Student: The target is DivK, a polar-differentiation response regulator from Gammaproteobacteria: MYRKPWKRHYLSPGETAEILKVTPASLRGWTRKGILRAETTRGGHRRFPVSEVIRLARIKGLDVESSLLMSFRLLIIDSDIESCMALQKSLSSFAGVSKVRVAHDGFTAGCLVTQFHPDVILLDLNVPGIDSAQICSFIKRDHQTKFIRVIAMCRNCSKKLQKQIVNLGAEVCFSKPLPLNSLKQALGLEDLDD

The starting nanobody, numbered sequentially, is: EVQLVESGGGLVQPGGSLRLSCAASGRTISSYTMGWYRQAPGKGRELVAGILGFSDVTGYADSVKGRFTISRDNAKNTLYLQMNSLRPEDTAVYYCAFLYYDEDDPSGEVPHYWGQGTLVTVSS

Folding the sequences together gives this model.
Amino acid sequence: MYRKPWKRHYLSPGETAEILKVTPASLRGWTRKGILRAETTRGGHRRFPVSEVIRLARIKGLDVESSLLMSFRLLIIDSDIESCMALQKSLSSFAGVSKVRVAHDGFTAGCLVTQFHPDVILLDLNVPGIDSAQICSFIKRDHQTKFIRVIAMCRNCSKKLQKQIVNLGAEVCFSKPLPLNSLKQALGLEDLDD
Amino acid sequence: EVQLVESGGGLVQPGGSLRLSCAASGRTISSYTMGWYRQAPGKGRELVAGILGFSDVTGYADSVKGRFTISRDNAKNTLYLQMNSLRPEDTAVYYCAFLYYDEDDPSGEVPHYWGQGTLVTVSS
Repeated sequence: MYRKPWKRHYLSPGETAEILKVTPASLRGWTRKGILRAETTRGGHRRFPVSEVIRLARIKGLDVESSLLMSFRLLIIDSDIESCMALQKSLSSFAGVSKVRVAHDGFTAGCLVTQFHPDVILLDLNVPGIDSAQICSFIKRDHQTKFIRVIAMCRNCSKKLQKQIVNLGAEVCFSKPLPLNSLKQALGLEDLDD
Repeated sequence: EVQLVESGGGLVQPGGSLRLSCAASGRTISSYTMGWYRQAPGKGRELVAGILGFSDVTGYADSVKGRFTISRDNAKNTLYLQMNSLRPEDTAVYYCAFLYYDEDDPSGEVPHYWGQGTLVTVSS
């Protein structure tokens, strides 16, 4: 049986504490306060999404080894097939992005949210037939998915809609066409452009 | 491999009720997106009701809202569709569907896995 070179999507508490230059006690405190998202395995062990640890390391001004950064998983939820294919191609070229998947409807999106294990969801707000604010709300209410990062995108969105989606748990809302440098910065991948 | 076996179909008068069951084996269903589809003679399959795997969120086709209820019993590994106030236009073969993502499939497609179906006939 063969193994893929990069299947690392999670870090142990020990690995995380070492990367973030903190004690295990501080790490537990940060998890309780929601500063750092964590998941729990079936055996009760905490694990930390690589993307979340990278984000916090960058906020703290810490260097992050580039080999660690090559595991970022993205899900695009957008019914516009052509623009999704173009975006998927662009994002797949980012250093540190290991896989990009696309869902064009809420049913498929629901499957991928739990089965693909994305670190970040890029969620389009202006797609006919999809209630993207409702999707964001459902993701952020569910214990298994509430820690997935959501970045919204829209074409000609009102400030009211942008504020609404951020209030529902999205980190930021970008206007289309996406400013790829700003997106890379939001993802915490800026320093991988060598 | 997941296997889906639907049951509970039959002949019922308009205004009547039926409860469809979809017994799953080979995999626990508790975290998976599942749904009920129906196919009337000469028509394509249409989604009737869905339940998402990451929450207790359900959704319904407009034609069945308020009359049908999807649910699942994780202990019995079974998906249900409670159908009330049945109408002749609800006559169809009803299929249970399971959506599965294969990490190793380079296409990234999310195929439906279907049961064999159960016939519901609503007639006087």

Tutor: All structures and binding effects here are predicted, not measured.

Student: Is a mutant with Gly35 to Gln, Phe54 to Tyr and Leu99 to Asn predicted to bind weaker or stronger than the starting design, our incumbent?

Tutor: Much weaker, by prediction, with no reliable placement. Originally, Leu99 in CDR3 rests on the target's Phe107 and Cys111, and Phe54 in CDR2 nestles among its Val113, Phe138 and Ile139. Added polarity may suit these greasy surfaces poorly.

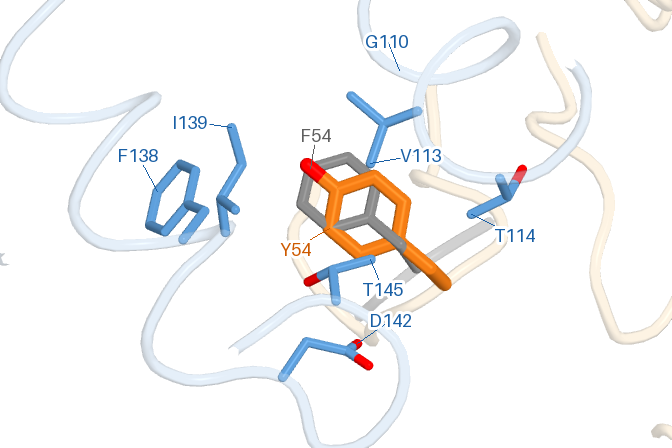
Phe54 to Tyr, overlaid on the earlier pose near Val113, Phe138 and Ile139, with the old side chain gray, the new orange and target residues blue. Throughout, dashed lines are the polar contacts of just the one model drawn; a bond that most other predictions lack is treated as absent in the text.

Student: Are Ser30 to Gly, Ser55 to Gly and Val57 to Leu together neutral?

Tutor: No, they are predicted to help, and this mutant becomes the incumbent. In CDR2, the longer Leu57 reaches the target's Gln134, where valine met Phe138, and Leu52 gains the target's Phe107. The glycines make little contact, though they may let the loops adjust.

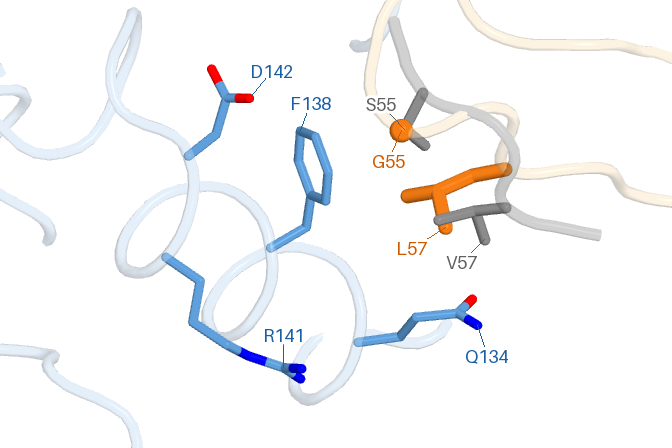
Val57 to Leu and Ser55 to Gly, near the target's Gln134, Phe138 and Asp142.

Student: Before I order Gly59 to Ile with Pro106 to Glu, do they hurt predicted binding?

Tutor: No, predicted binding improves, so both are kept. Ile59 adds a hydrophobic side chain against the target's Phe107, a plausible source of the gain, while position 106 still only grazes its Arg101. The binder's Thr33 and Gly55 also gain hydrogen bonds to the target's Gly110 and Asp142, respectively.

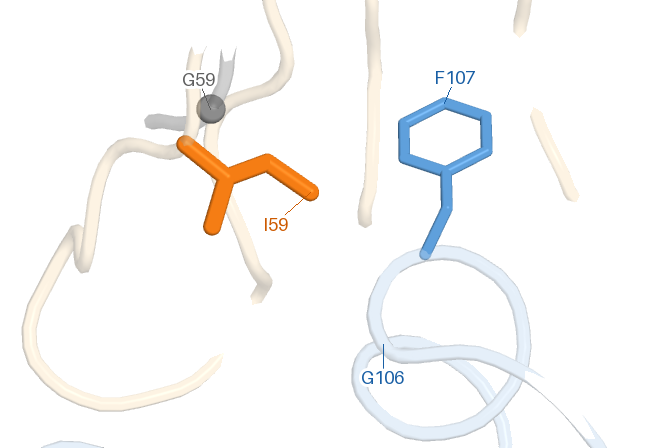
Gly59 to Ile, beside the target's Gly106 and Phe107.

Student: Choose a label for Gly35 to Gln, Leu99 to Tyr and Gly108 to Arg: beneficial, detrimental or neutral.

Tutor: Strongly detrimental, as modelled. Tyr99 gains a backbone hydrogen bond to the target's Gln115 but loses its Phe107, as do the binder's Thr33 and Tyr37. The larger residues at 35 and 99 may crowd that ring out.

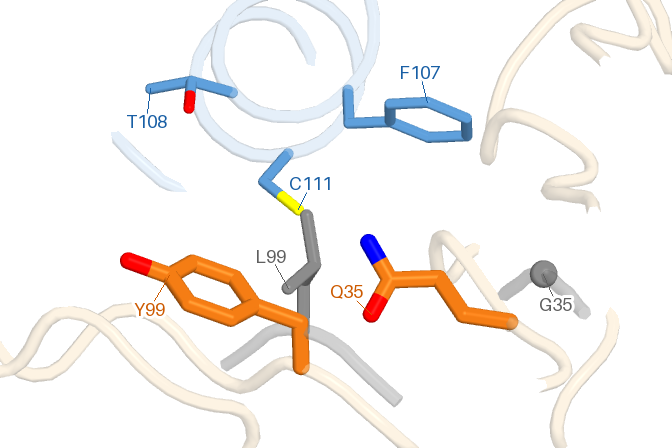
Leu99 to Tyr and Gly35 to Gln, near the target's Phe107 and Cys111.

Student: Do Tyr32 to Leu and Gly53 to Ser strengthen modelled binding?

Tutor: No, predicted binding stays about level, and the incumbent remains. Ser53 hydrogen-bonds to the target's Thr114 and Gly110 backbone, which glycine only brushed, but in CDR1 Leu32 loses tyrosine's contact with the target's Gln115. Gain and loss may cancel.

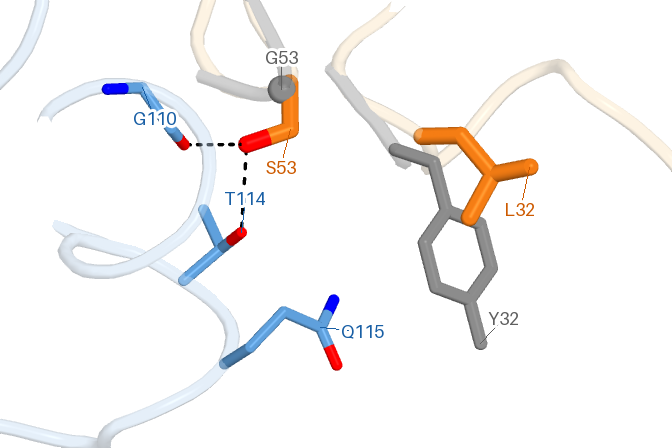
Gly53 to Ser and Tyr32 to Leu, near the target's Gly110, Thr114 and Gln115.

Student: Is the mutant with Phe54 to Tyr and Leu57 to His expected to bind weaker or stronger?

Tutor: Probably neither; the prediction is roughly equal, so the incumbent stays. Tyr54 retains most of phenylalanine's contacts, so the site can apparently accommodate a hydroxyl. His57 keeps the target's Phe138 but lets go of its Gln134 and Ile135.

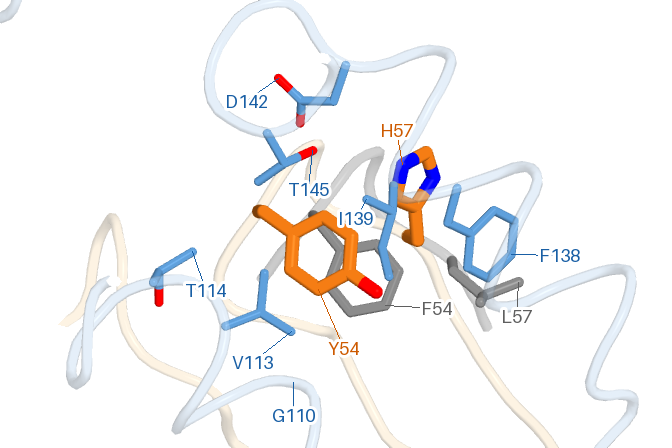
Phe54 to Tyr and Leu57 to His, near the target's Val113, Phe138 and Ile139.

Student: Is Phe54 to Tyr with Tyr100 to Gly neutral?

Tutor: No, it is computed to be detrimental. This time Tyr54 leaves the hydrophobic pocket for the target's Arg55, Thr114 and Gln144, and the binder's Thr33, Gly55 and Tyr101 lose hydrogen bonds. Tyr100 only skimmed the target's Cys111, so the displaced ring seems the likelier cause.

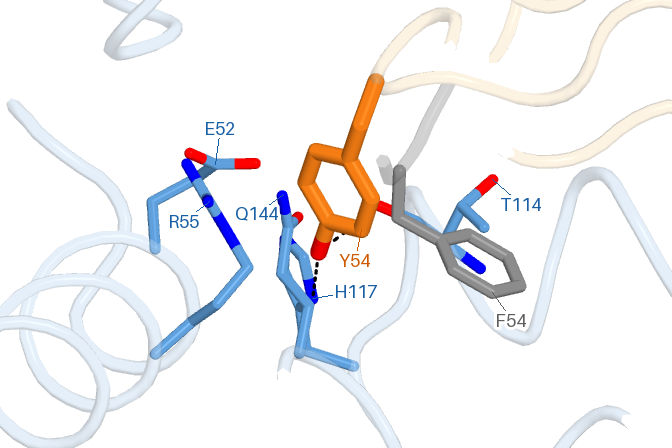
Phe54 to Tyr, with the old binder overlaid on the new pose, near the target's Arg55, Thr114 and Gln144.

Student: Before I order Gly53 to Asp, Phe54 to Asn and Asp105 to Pro, does computed binding suffer?

Tutor: Yes, badly, in the prediction, and no dependable structure emerges. Asparagine cannot supply Phe54's broad nonpolar surface, and Asp53 may be repelled by the target's Asp142. Proline could also constrain CDR3, so blame is uncertain.

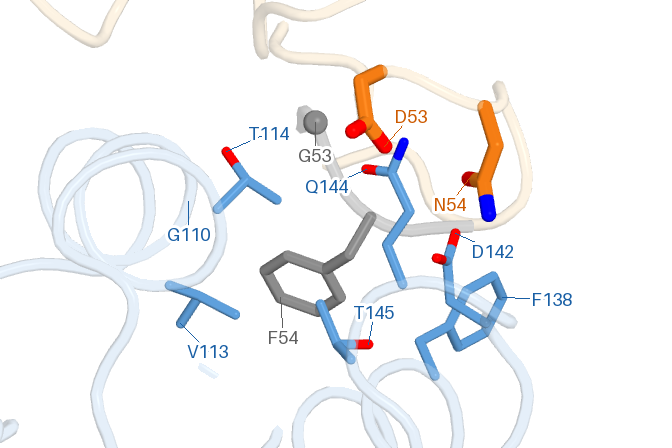
Phe54 to Asn and Gly53 to Asp, overlaid on the earlier pose near the target's Thr114, Phe138 and Asp142.

Student: Which label fits Gly35 to Ala with Phe54 to Tyr?

Tutor: Detrimental, by prediction. Tyr54 again slips out, touching only the target's Thr114 and Gln144. Ala35 grazes the target's Phe107 as glycine did, but the framework's Tyr37 loses that ring. Tyrosine at 54 seems to sit less dependably than phenylalanine, though alanine may contribute.

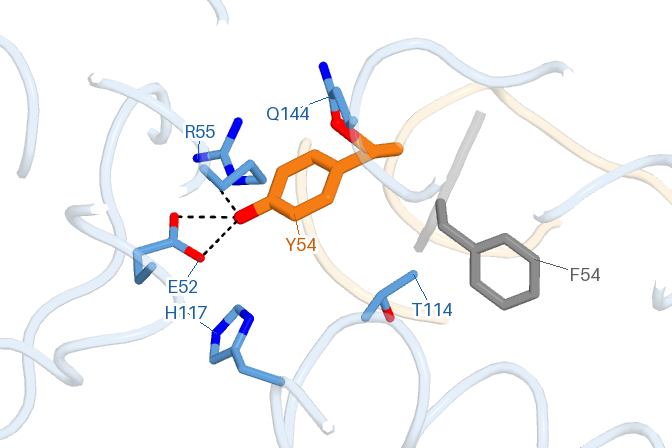
Phe54 to Tyr, with the old binder overlaid on the new pose, near the target's Thr114 and Gln144.

Student: Are Ser31 to Asp, Gly50 to Arg and Gly108 to Tyr expected to strengthen binding?

Tutor: No, predicted binding falls sharply, leaving no trustworthy pose. All the original residues touch the target only lightly. Gly50 borders the target's Phe107, where a long, charged arginine may not fit, but the other replacements could matter too.

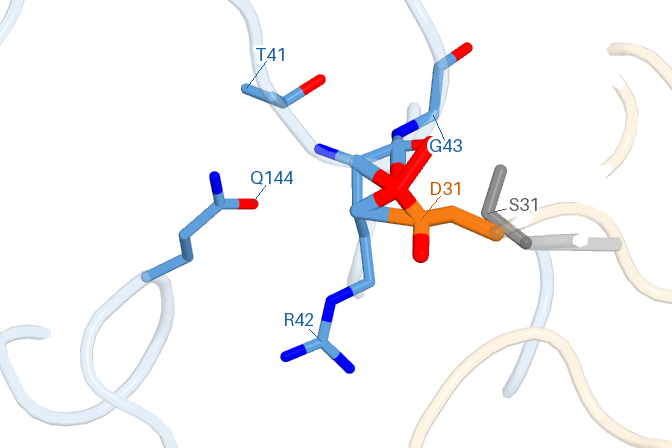
Ser31 to Asp, near the target's Arg42 and Gln144.

Student: With Tyr32 to Ser, Leu57 to Ala and Asp105 to Asn, is predicted binding weaker or stronger?

Tutor: About equal, as modelled, so the incumbent stays. Ser32 loses the target's Gln115 and Ala57 retains only its Phe138, while Asn105 gains a backbone hydrogen bond to its Arg101. Large side chains at binder positions 32 and 57 appear dispensable here.

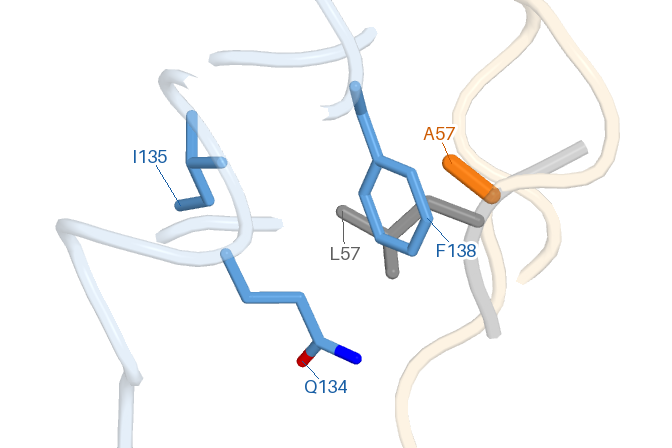
Leu57 to Ala, near the target's Gln134, Ile135 and Phe138.

Student: Is Leu57 to Asn with Ile59 to Arg neutral?

Tutor: No, it is predicted to be very harmful, and the placement becomes uncertain. Both replace hydrophobic contacts with polar groups. Since position 57 tolerates histidine and alanine, I suspect Arg59, which brings charge to where isoleucine covered the target's Phe107.

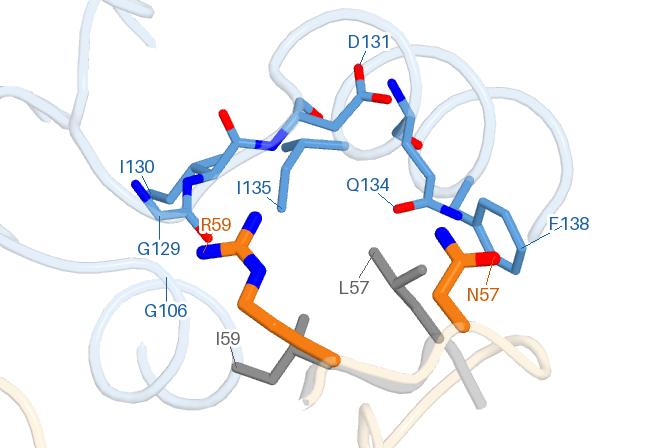
Leu57 to Asn and Ile59 to Arg, overlaid on the earlier pose near the target's Ile130, Ile135 and Phe138.

Student: Before I order Tyr100 to Gly with Pro111 to Tyr, do they hurt modelled binding?

Tutor: No, they are expected to help, giving a new incumbent. Gly100 only skims the target's Cys111, and the binder's position 111 makes no lasting contact before or after. The binder's Ser31 gains a backbone hydrogen bond to the target's Thr114. CDR3 may settle differently, but the contacts explain little.

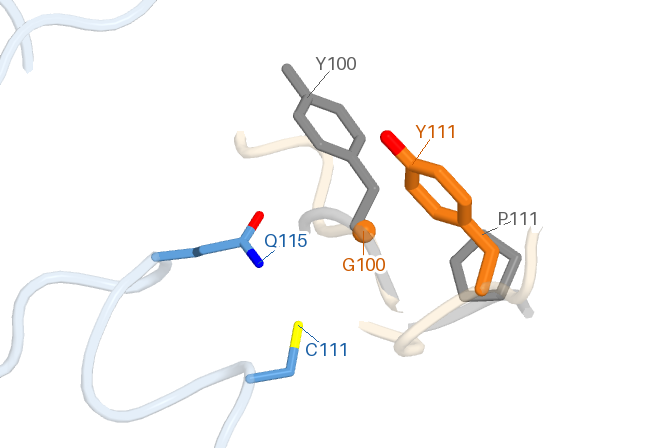
Tyr100 to Gly and Pro111 to Tyr, with the old binder overlaid on the new pose, near the target's Cys111 and Gln115.

Student: Which label fits Ser31 to Tyr with Leu57 to Tyr?

Tutor: Neutral, by prediction, so neither is kept. Tyr31 trades a hydrogen bond to the target's Gln144 for packing against it, and adds a backbone bond to its Gln115. Tyr57 keeps leucine's contacts and hydrogen-bonds to the target's Asp131 backbone. These bonds may merely replace ones to water.

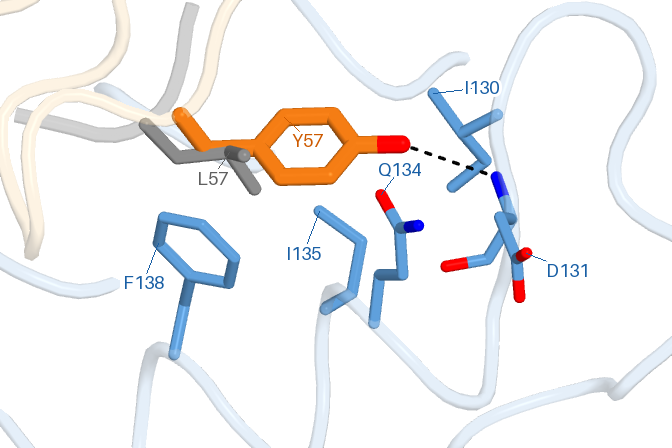
Leu57 to Tyr, near the target's Asp131, Gln134, Ile135 and Phe138.

Student: Do Gly53 to Lys and Gly100 to Asn strengthen predicted binding?

Tutor: No, computed binding is far weaker. Lys53 presses on the target's Thr114, and Asn100 grazes its Cys111 and Gln115. The binder's Ser31 loses its bond to Thr114, and its Tyr32 loses Gln115. Lysine may be too large for a spot that accepts serine, though asparagine could share the blame.

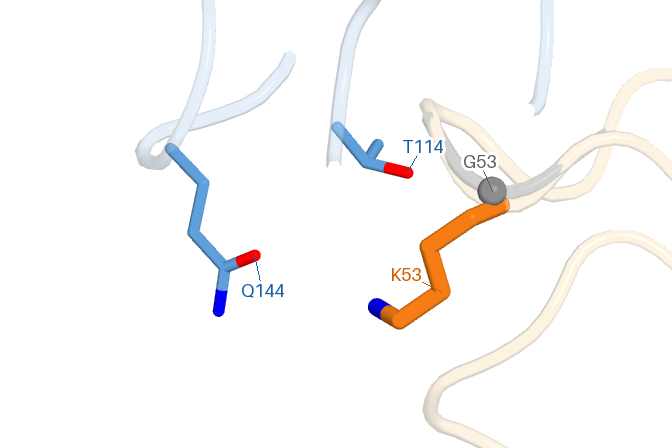
Gly53 to Lys, near the target's Thr114 and Gln144.

Student: Is the mutant with Thr33 to Ile and Leu99 to Phe predicted to bind weaker or stronger?

Tutor: Much weaker, as computed. Both keep their packing partners, but Ile33 lacks the hydroxyl suited to bonding with the target's Gly110 and Cys111 backbone, and those bonds vanish. Phe99's bulk may also shift the binder, whose Ser31 and Tyr32 again lose their grip on the target's Thr114 and Gln115.

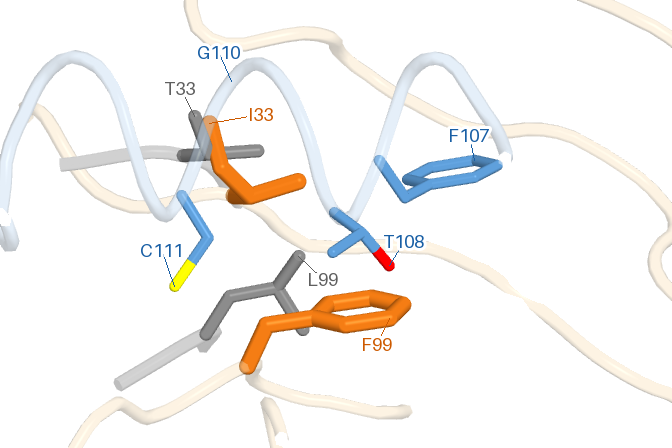
Thr33 to Ile and Leu99 to Phe, near the target's Phe107, Gly110 and Cys111.

Student: Which design is best overall?

Tutor: The incumbent, predicted to bind far better than the start, with a confidently modelled interface. It carries Ser30 to Gly, Ser55 to Gly, Val57 to Leu, Gly59 to Ile, Tyr100 to Gly, Pro106 to Glu and Pro111 to Tyr: EVQLVESGGGLVQPGGSLRLSCAASGRTIGSYTMGWYRQAPGKGRELVAGILGFGDLTIYADSVKGRFTISRDNAKNTLYLQMNSLRPEDTAVYYCAFLGYDEDDESGEVYHYWGQGTLVTVSS

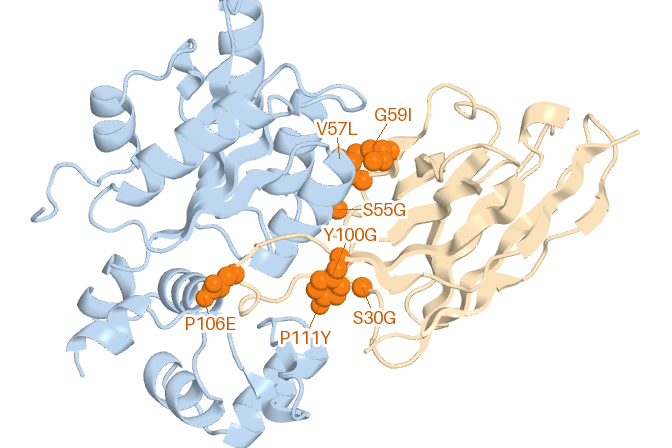
The final complex, with the target pale blue, the binder pale orange and side chains differing from the start as orange spheres.

Student: What does this target want from a binder?

Tutor: The predictions favor a snug hydrophobic surround for the target's Phe107, from the binder's Tyr37, Leu47, Leu52, Ile59 and Leu99. They favor phenylalanine at binder position 54, against the target's Val113, Ile135, Phe138 and Ile139, and threonine at 33, combining packing with hydrogen bonds to the target's backbone.

In CDR3, Val110 covers the target's Thr108, Cys111 and Leu112, Tyr101 hydrogen-bonds to its Arg101, and Glu103 forms salt bridges with its Arg73 and Lys99. These look worth keeping, though none is varied here. Binder positions 31, 32 and 57 seem more forgiving.

The predictions argue against enlarging the binder's Gly35 or Gly50, placing charge at 53 or 59, making 54 polar, or replacing Leu99 with a polar or aromatic residue. Every mutant combines replacements, so these individual preferences remain inferences.